# Editing a nanobody against a DUF4258 protein

The target was a bacterial DUF4258 domain-containing protein.

Target sequence: MHELNPEAAATFIRDILTDRHRGSISFTKHARKQMALRGYTTQDVIHILGSGMVMDKDLKPNGQLHCRVEGRDLDGDMGIVVTAILDESRLLVITVLGGT

Starting nanobody, numbered sequentially along the chain: QVQLQESGGGLVQAGGSLRLSCAAAGRTDNILSVGWFRQAPGKEREFVGTMLSFNGKAYYADSVKGRFIISRDNAKNTVYLQMNSLKPEDTAVYYCAARAYSSSNRGYTIYWGQGTQVTVSS

This is the structural model for those sequences.
């Protein structure tokens, strides 16, 4: 198997977000701090992850796939979420960044 | 498009081993996972195990844990199912399936192989 393309990675993230039985999303302490500074709710982060584009990805030695997802928050402003795909059902938000 | 071809099925005595292959052709950079399913006569198709493309981790149905091992060879675009300690109840047609991203619906499509017969005699 070859490395996962950006569109397939975005689909993987969306599948986790919509899996009512097994899907879960968690946040690092750093991510929660950055969300507070930016005024982002969990719903803003989920919206960016569910509707955005994967602009960069990095497979870590521990098997996590780190994805930089760019999209619009609930106010329509550009935002960036860095999330790790931990497995088929779990996401860990590493940080959030401003657009621009 | 992804084309899948299973091979390696056959007749084996209980307690024996068999390795199935699932060779993928066509576009493979959009494959999210490759899984194995089986269908015995008169029964519904059941999940055996799957492997995530991005990290190669595999997950198994309880009925095969500890006996079946999914592995891959990225250079050959092939996923394997090593079946050990086979039982007559493992008799089935085995299918590989690829869950692949589809840009046309921004979701995924499941591509199935044609299947390979595994028969375990007592």
């Amino acid at each position: 198997m070859h490395e996962l393309n950006p569109e397939a990675a975005a689909t993987f993230i969306r599948d986790i977000l919509t899996d009512r039985h097994r899907g879960s999303i968690s946040f690092t302490k750093h991510a929660r701090k950055q969300m507070a500074l930016r005024g982002y709710t969990t719903q803003d982060v989920i919206h960016i992850l569910g509707s955005g584009m994967v602009m960069d990805k990095d497979l870590k030695p521990n098997g996590q796939l780190h994805c930089r997802v760019e999209g619009r928050d609930l106010d329509g402003d550009m935002g960036i979420v860095v999330t790790a795909i931990l497995d088929e059902s779990r996401l860990l938000v590493i940080t959030v960044l401003g657009g621009t | 498009q992804v084309q899948l071809q299973e091979s390696g099925g056959g007749l084996v005595q209980a307690g024996g081993s068999l390795r199935l292959s699932c060779a993928a052709a066509g576009r493979t950079d959009n494959i999210l996972s490759v899984g194995w399913f089986r269908q015995a006569p008169g029964k519904e198709r059941e999940f055996v195990g799957t492997m995530l493309s991005f990290n190669g981790k595999a997950y198994y149905a309880d009925s095969v844990k500890g006996r079946f091992i999914i592995s891959r060879d990225n250079a050959k675009n092939t996923v394997y199912l090593q079946m050990n300690s086979l039982k007559p109840e493992d008799t089935a047609v085995y299918y590989c399936a690829a869950r692949a991203y589809s840009s046309s619906n921004r979701g995924y499509t499941i591509y199935w192989g044609q299947g390979t017969q595994v028969t375990v005699s007592s």

All structures and binding outcomes here were predicted by computation rather than measured.

## 1. D29Y

The CDR1 edit D29Y was predicted to impair binding relative to the starting design. Binder Asp29 had rested against target Asn5, hydrogen-bonding to it backbone to backbone. The variant could not be placed reliably on the target. Tyrosine offers the same backbone groups, but its bulky ring may have disturbed that close approach.

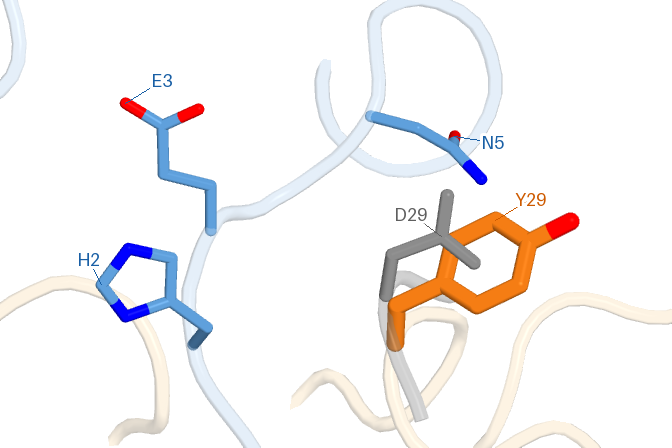
D29Y beside target His2, Glu3 and Asn5, with the old side chain gray, the new one orange and target residues blue. Each close-up shows one of several predicted models, with close polar atoms joined by dashes; the text goes by what most predictions agree on, which may be fewer bonds.

## 2. Y101L

With Y101L in CDR3, predicted affinity fell. Binder Tyr101 had lain across Glu7, Ala8 and Thr11 of a target helix. Leucine is shorter and lacks a flat face, so it may have covered the helix less well, though the new complex was too uncertain to show this.

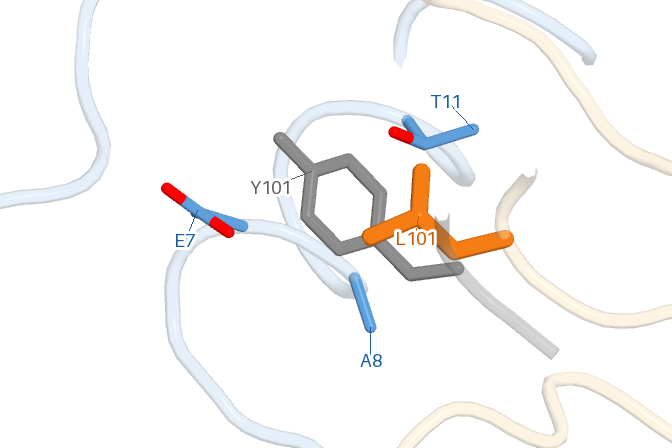
Y101L with target Glu7, Ala8 and Thr11.

## 3. L52Y

L52Y, in CDR2, scored below the starting design. Binder Leu52 had fitted against target Phe12, Asp87 and Glu88. No dependable arrangement emerged for the variant. Aromatic rings often pair well, but the space beside Phe12 may have been too confined for tyrosine.

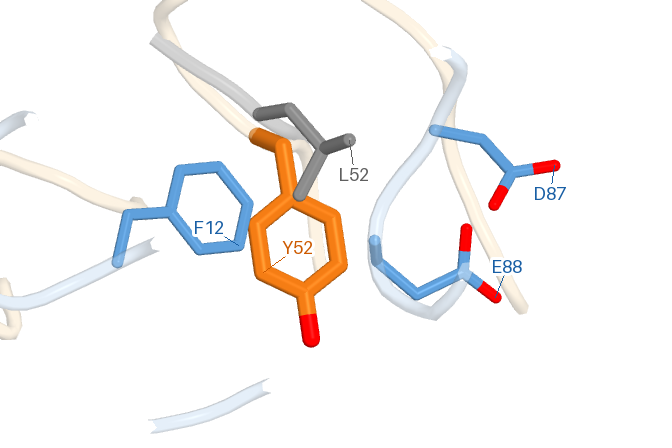
L52Y with target Phe12, Asp87 and Glu88.

## 4. I31K

The CDR1 edit I31K was expected to hurt binding. Binder Ile31 had only grazed target Met1 and Leu4, and the lysine's contacts remained uncertain. Both target side chains are nonpolar, which perhaps made them poor neighbors for a charge.

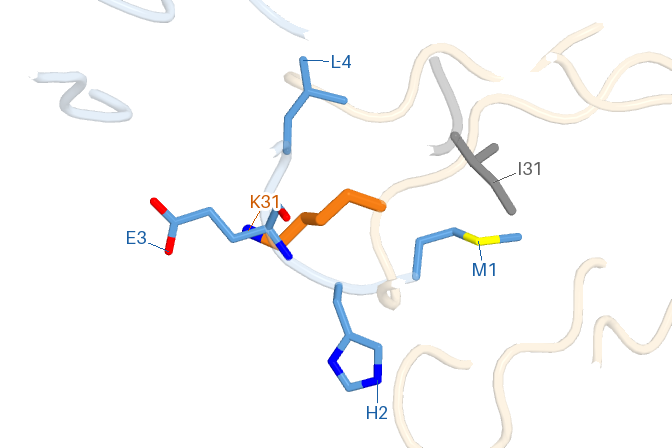
I31K laid onto the earlier design's pose, with target Met1, His2, Glu3 and Leu4.

## 5. Y101F

Y101F, in CDR3, was predicted to be deleterious. It kept the ring that had covered target Glu7, Ala8 and Thr11 and removed only the hydroxyl, yet gave no trustworthy complex. Together with Y101L, this suggested that the polar tip mattered, although the starting contacts showed no hydrogen bond to explain why.

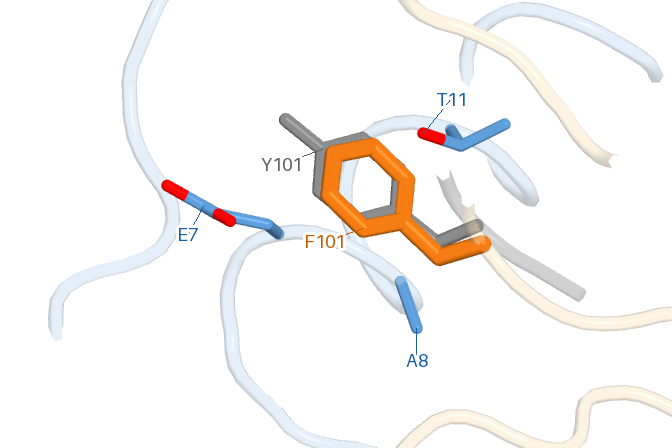
Y101F beside target Glu7, Ala8 and Thr11.

## 6. L52R

After L52R in CDR2, predicted affinity fell, leaving the starting design as the running best. Arginine could in principle have paired with target Asp87 or Glu88, but the variant's placement was unresolved. Leucine had also touched target Phe12; as with L52Y, losing a compact nonpolar partner for that ring was a plausible cause.

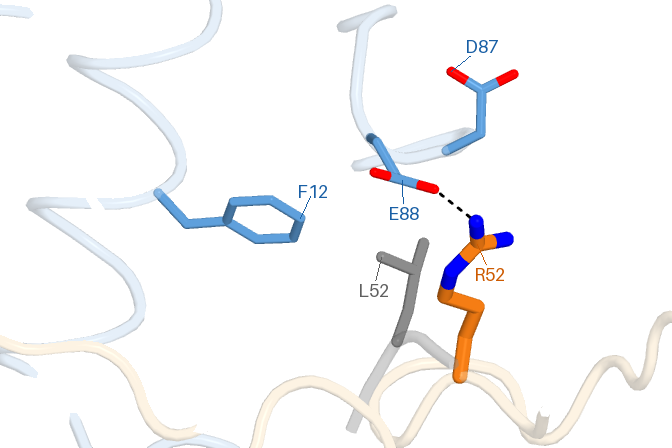
L52R beside target Phe12, Asp87 and Glu88.

## 7. N30S

The CDR1 edit N30S was predicted to improve binding, and this variant became the running best. Asparagine and serine alike only brushed target Asn5 and Ala8. Elsewhere, binder Leu32 lost contact with target Leu4, and binder Asn55 lost its packing and hydrogen bond with target Gly63. These contacts did not explain the gain.

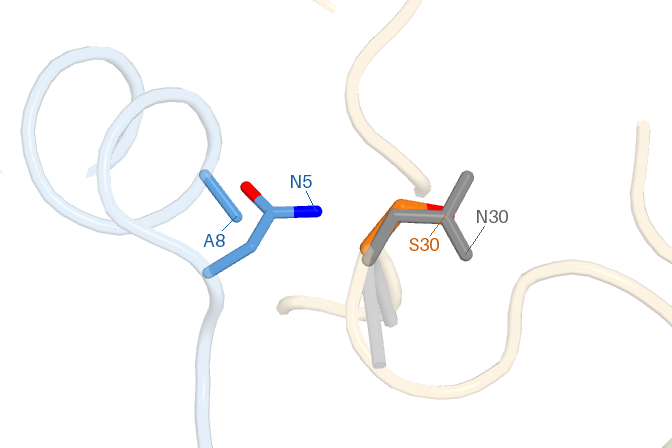
N30S with target Asn5 and Ala8.

## 8. Y108H

With Y108H in CDR3, predicted affinity rose sharply, and the edit was kept alongside N30S. Binder Tyr108 had made only glancing contact with target Thr11 and Asp15, whereas histidine hydrogen-bonded to Asp15. The smaller ring probably put a donor at a better distance from the carboxylate. The gain came despite the loss of a backbone hydrogen bond from binder Arg106 to target Arg14.

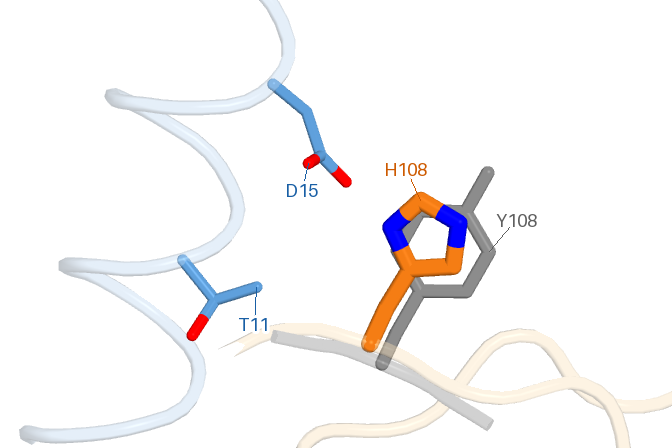
Y108H with target Thr11 and Asp15.

## 9. N55T

N55T, in CDR2, scored far below the running best. Binder Asn55 had only skimmed target Gly63 and Leu86, and the variant had no reliable placement, so contacts did not account for the large drop. Threonine branches next to the backbone and may have disfavored a loop shape that asparagine allowed.

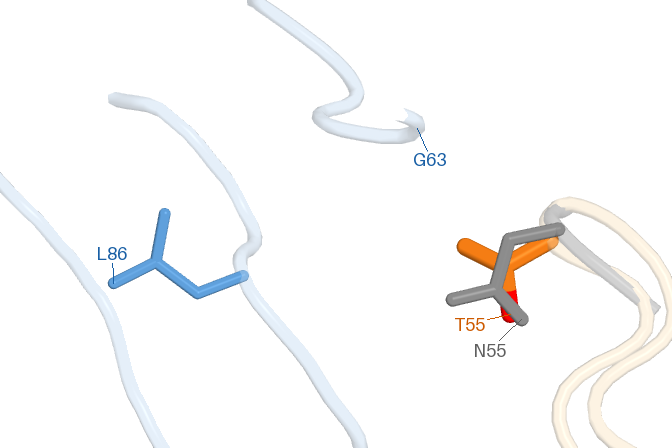
N55T laid onto the earlier design's pose, with target Gly63 and Leu86.

## 10. F54H and H108W

F54H in CDR2 and H108W in CDR3 were together predicted to impair binding severely. Binder Phe54 had nestled among target Leu4, Phe12, Leu65 and Ile85, while binder His108 had bonded to target Asp15. The new complex was uncertain. A polar ring in the hydrophobic patch, an oversized ring beside Asp15, or both could have been responsible.

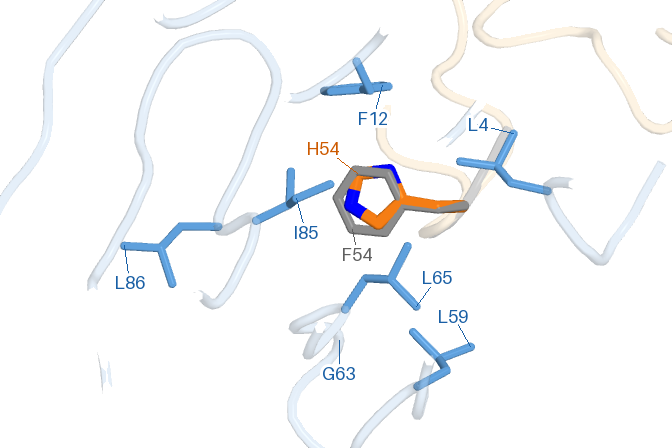
F54H laid onto the earlier design's pose, with target residues including Leu4, Phe12, Leu65 and Ile85.

## 11. L52I and Y59S

The CDR2 pair L52I and Y59S was predicted to be beneficial, and both edits joined the running best. Binder Ile52 retained leucine's contacts with target Phe12, Asp87 and Glu88. Binder Tyr59 had leaned on Glu88, whereas Ser59 made no lasting contact.

Meanwhile, binder Arg99 gained a salt bridge to target Glu88, and binder Asn55 recovered its packing on target Gly63 and its hydrogen bond to that residue's backbone. Removing the tyrosine may have opened access to Glu88, or isoleucine may have reseated the loop; neither edit was tested alone.

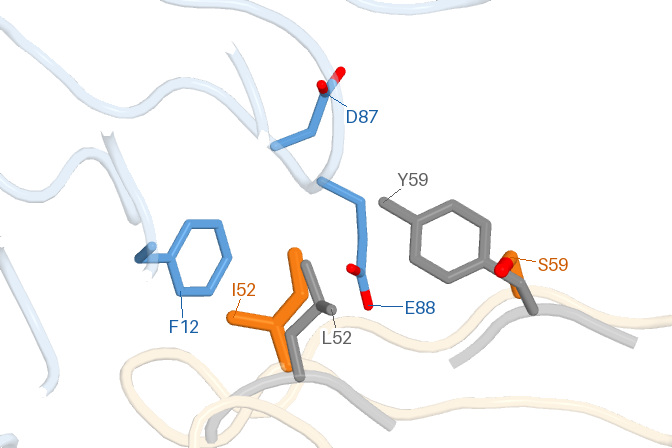
L52I and Y59S with target Phe12, Asp87 and Glu88.

## 12. D29E

D29E, in CDR1, was expected to hurt binding badly. Binder Asp29 had held target Asn5 through packing and hydrogen bonds, but Glu29 kept no stable contact. Binder Asn77 also lost its bond to the backbone of target Met1. New hydrogen bonds from binder Ser33 and Thr50 to target Glu88, and contact between binder Phe54 and target Leu59, did not compensate. With charge unchanged, this suggested that a short side chain mattered, consistent with D29Y.

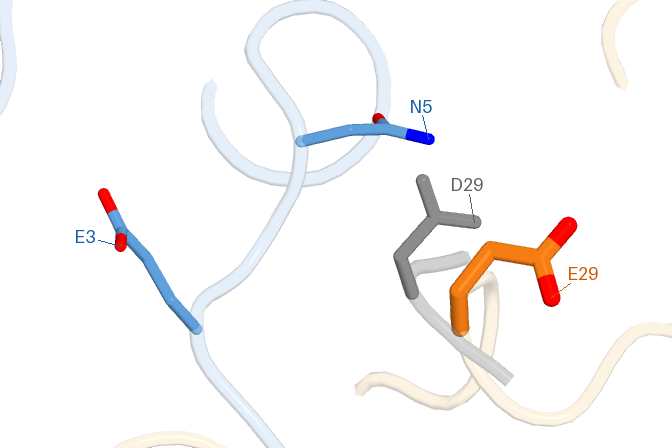
D29E with target Glu3 and Asn5.

## 13. F54Y

The CDR2 variant F54Y scored below the running best. The ring still met target Leu4, Phe12 and Leu65, but exchanged Ile85 for Leu59. A hydroxyl is costly to bury without a hydrogen-bond partner, and it may have nudged the ring into a poorer fit.

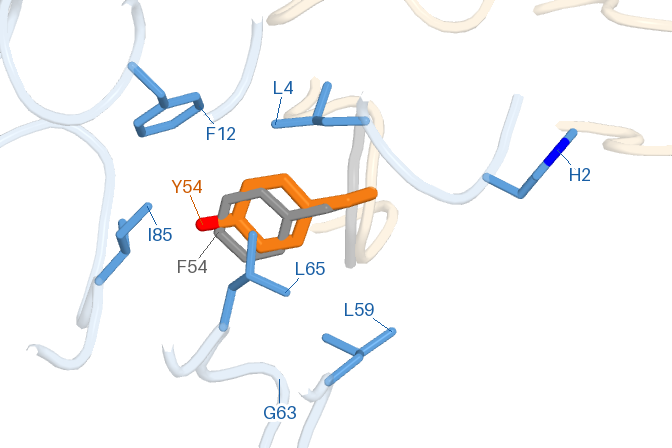
F54Y among target residues including Leu4, Phe12, Leu59, Leu65 and Ile85.

## 14. F54V and Y101L

With F54V in CDR2 and Y101L in CDR3, predicted affinity fell steeply. Binder Phe54 had occupied the target's hydrophobic patch, and binder Tyr101 had covered target Glu7 and Ala8. Without these rings, no convincing complex emerged, perhaps because too much packing surface was gone. Y101L had been unfavorable in the starting design, but valine's share could not be isolated.

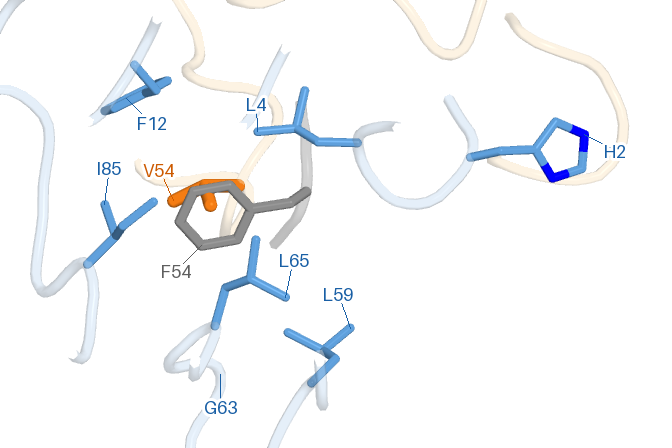
F54V among target residues including Leu4, Phe12, Leu65 and Ile85.

## 15. S30Y

S30Y, in CDR1, was predicted to be neutral and was not kept. Serine had lightly touched target Asn5 and Ala8, while tyrosine settled against Asn5. Binder Tyr101 gained a hydrogen bond to target Glu7, but binder Phe54 lost contact with target Leu4. The gains and the loss may have canceled out.

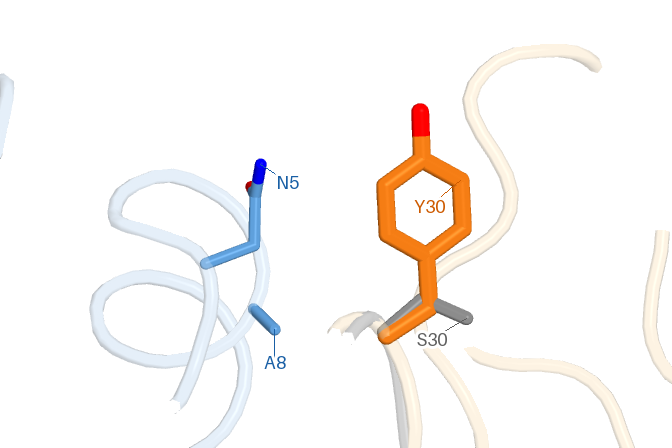
S30Y beside target Asn5 and Ala8.

## 16. S33R and R99H

Combining S33R in CDR1 with R99H in CDR3 was predicted to be strongly deleterious. Binder Ser33 had scarcely reached target Glu88, whereas Arg33 packed against it and formed a salt bridge. However, binder Arg99 had bridged both target Asp15 and Glu88, and His99 held neither. Binder His108 gained contact with target Thr11. The relocated positive charge apparently could not replace one reaching both acids, though the edits were not separated.

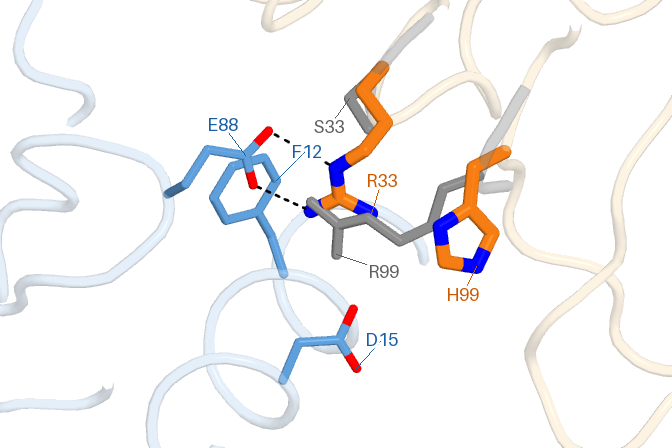
S33R and R99H with target Phe12, Asp15 and Glu88.

## 17. R99P and Y101W

The CDR3 pair R99P and Y101W scored far below the running best. Binder Pro99 lost arginine's salt bridges, and binder Trp101 touched target Ala8 but no longer Glu7. The nanobody shifted, and its Ile52 parted from target Glu88. Lost charge, proline's backbone constraint and tryptophan's bulk could each have contributed.

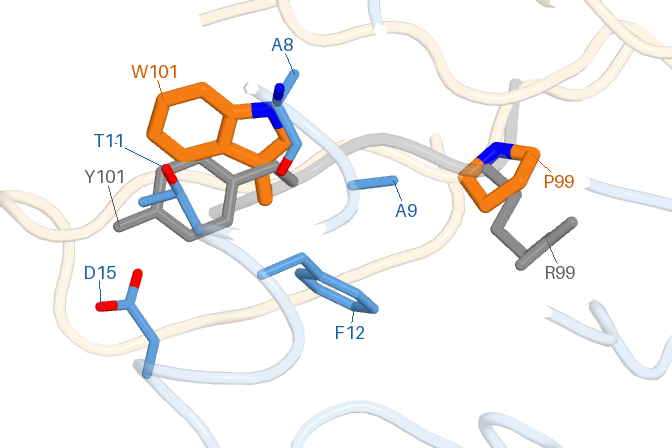
Y101W and R99P, with the old binder laid onto the new pose, beside target Ala8, Ala9, Thr11, Phe12 and Asp15.

## 18. G107S

G107S, in CDR3, left predicted affinity essentially unchanged and was not carried forward. Both glycine and serine made only marginal contact with target Thr11. There seemed to be room for a small side chain, but little for it to gain.

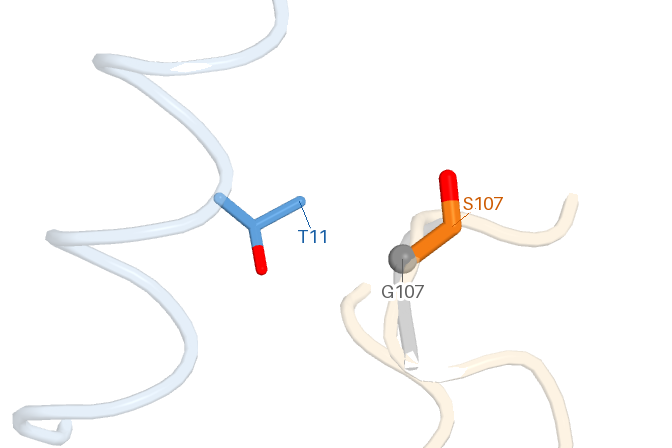
G107S beside target Thr11.

## 19. L32I and N55R

L32I in CDR1 with N55R in CDR2 was predicted to impair binding greatly. Binder Ile32 kept leucine's contacts with target Thr11 and Phe12 but lost Ala8. Binder Arg55 bonded to the target backbone at Leu86 instead of Gly63. Binder Phe54 picked up target Leu59, while binder Arg99 lost its bridge to target Glu88. Either the altered branching or the longer, charged side chain may have unsettled the interface.

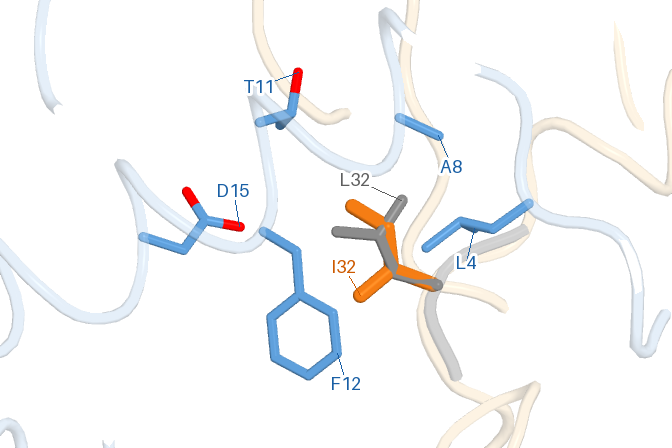
L32I with target Leu4, Ala8, Thr11, Phe12 and Asp15.

## The overall best and what the predictions favored

The best design came from variant 11 and carried N30S, L52I, Y59S and Y108H. Its interface was modeled with confidence, and its predicted binding was far better than that of the starting nanobody.

Final sequence: QVQLQESGGGLVQAGGSLRLSCAAAGRTDSILSVGWFRQAPGKEREFVGTMISFNGKASYADSVKGRFIISRDNAKNTVYLQMNSLKPEDTAVYYCAARAYSSSNRGHTIYWGQGTQVTVSS

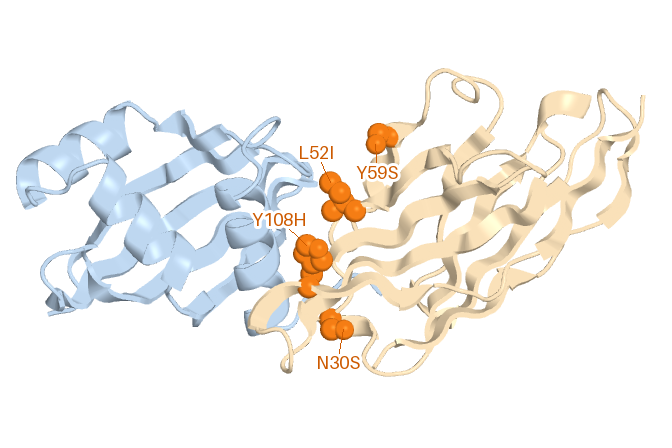
The whole final complex, with the target pale blue, the binder pale orange and side chains that differ from the start as orange spheres.

The predictions favored a closely fitted nonpolar center around target Phe12. On the binder, this meant phenylalanine at 54, also reaching target Leu4, Leu65 and Ile85, with leucine at 32 and a compact aliphatic residue at 52. Isoleucine at 52 was favored together with serine at 59.

Around this center, they favored precisely placed polar groups. Binder Arg99 bridged target Asp15 and Glu88, and binder His108, the largest single predicted gain, hydrogen-bonded to Asp15. Binder Asp29 held target Asn5, binder Asn55 met the backbone of target Gly63, and binder Tyr101 covered target Glu7 and Ala8. The target's Met1 was held by binder Ile31 and the framework residues Arg72, Asn74, Asn77 and Val79, although those framework positions were never varied.

The predictions argued against tyrosine or arginine at binder position 52, lysine at 31, longer side chains at 29 and threonine at 55, and both variants lacking Arg99 fared poorly. Positions 30 and 107 allowed some freedom. At the main contacts, chemical similarity was no guarantee: even adding a hydroxyl at 54 or removing one at 101 lowered predicted affinity.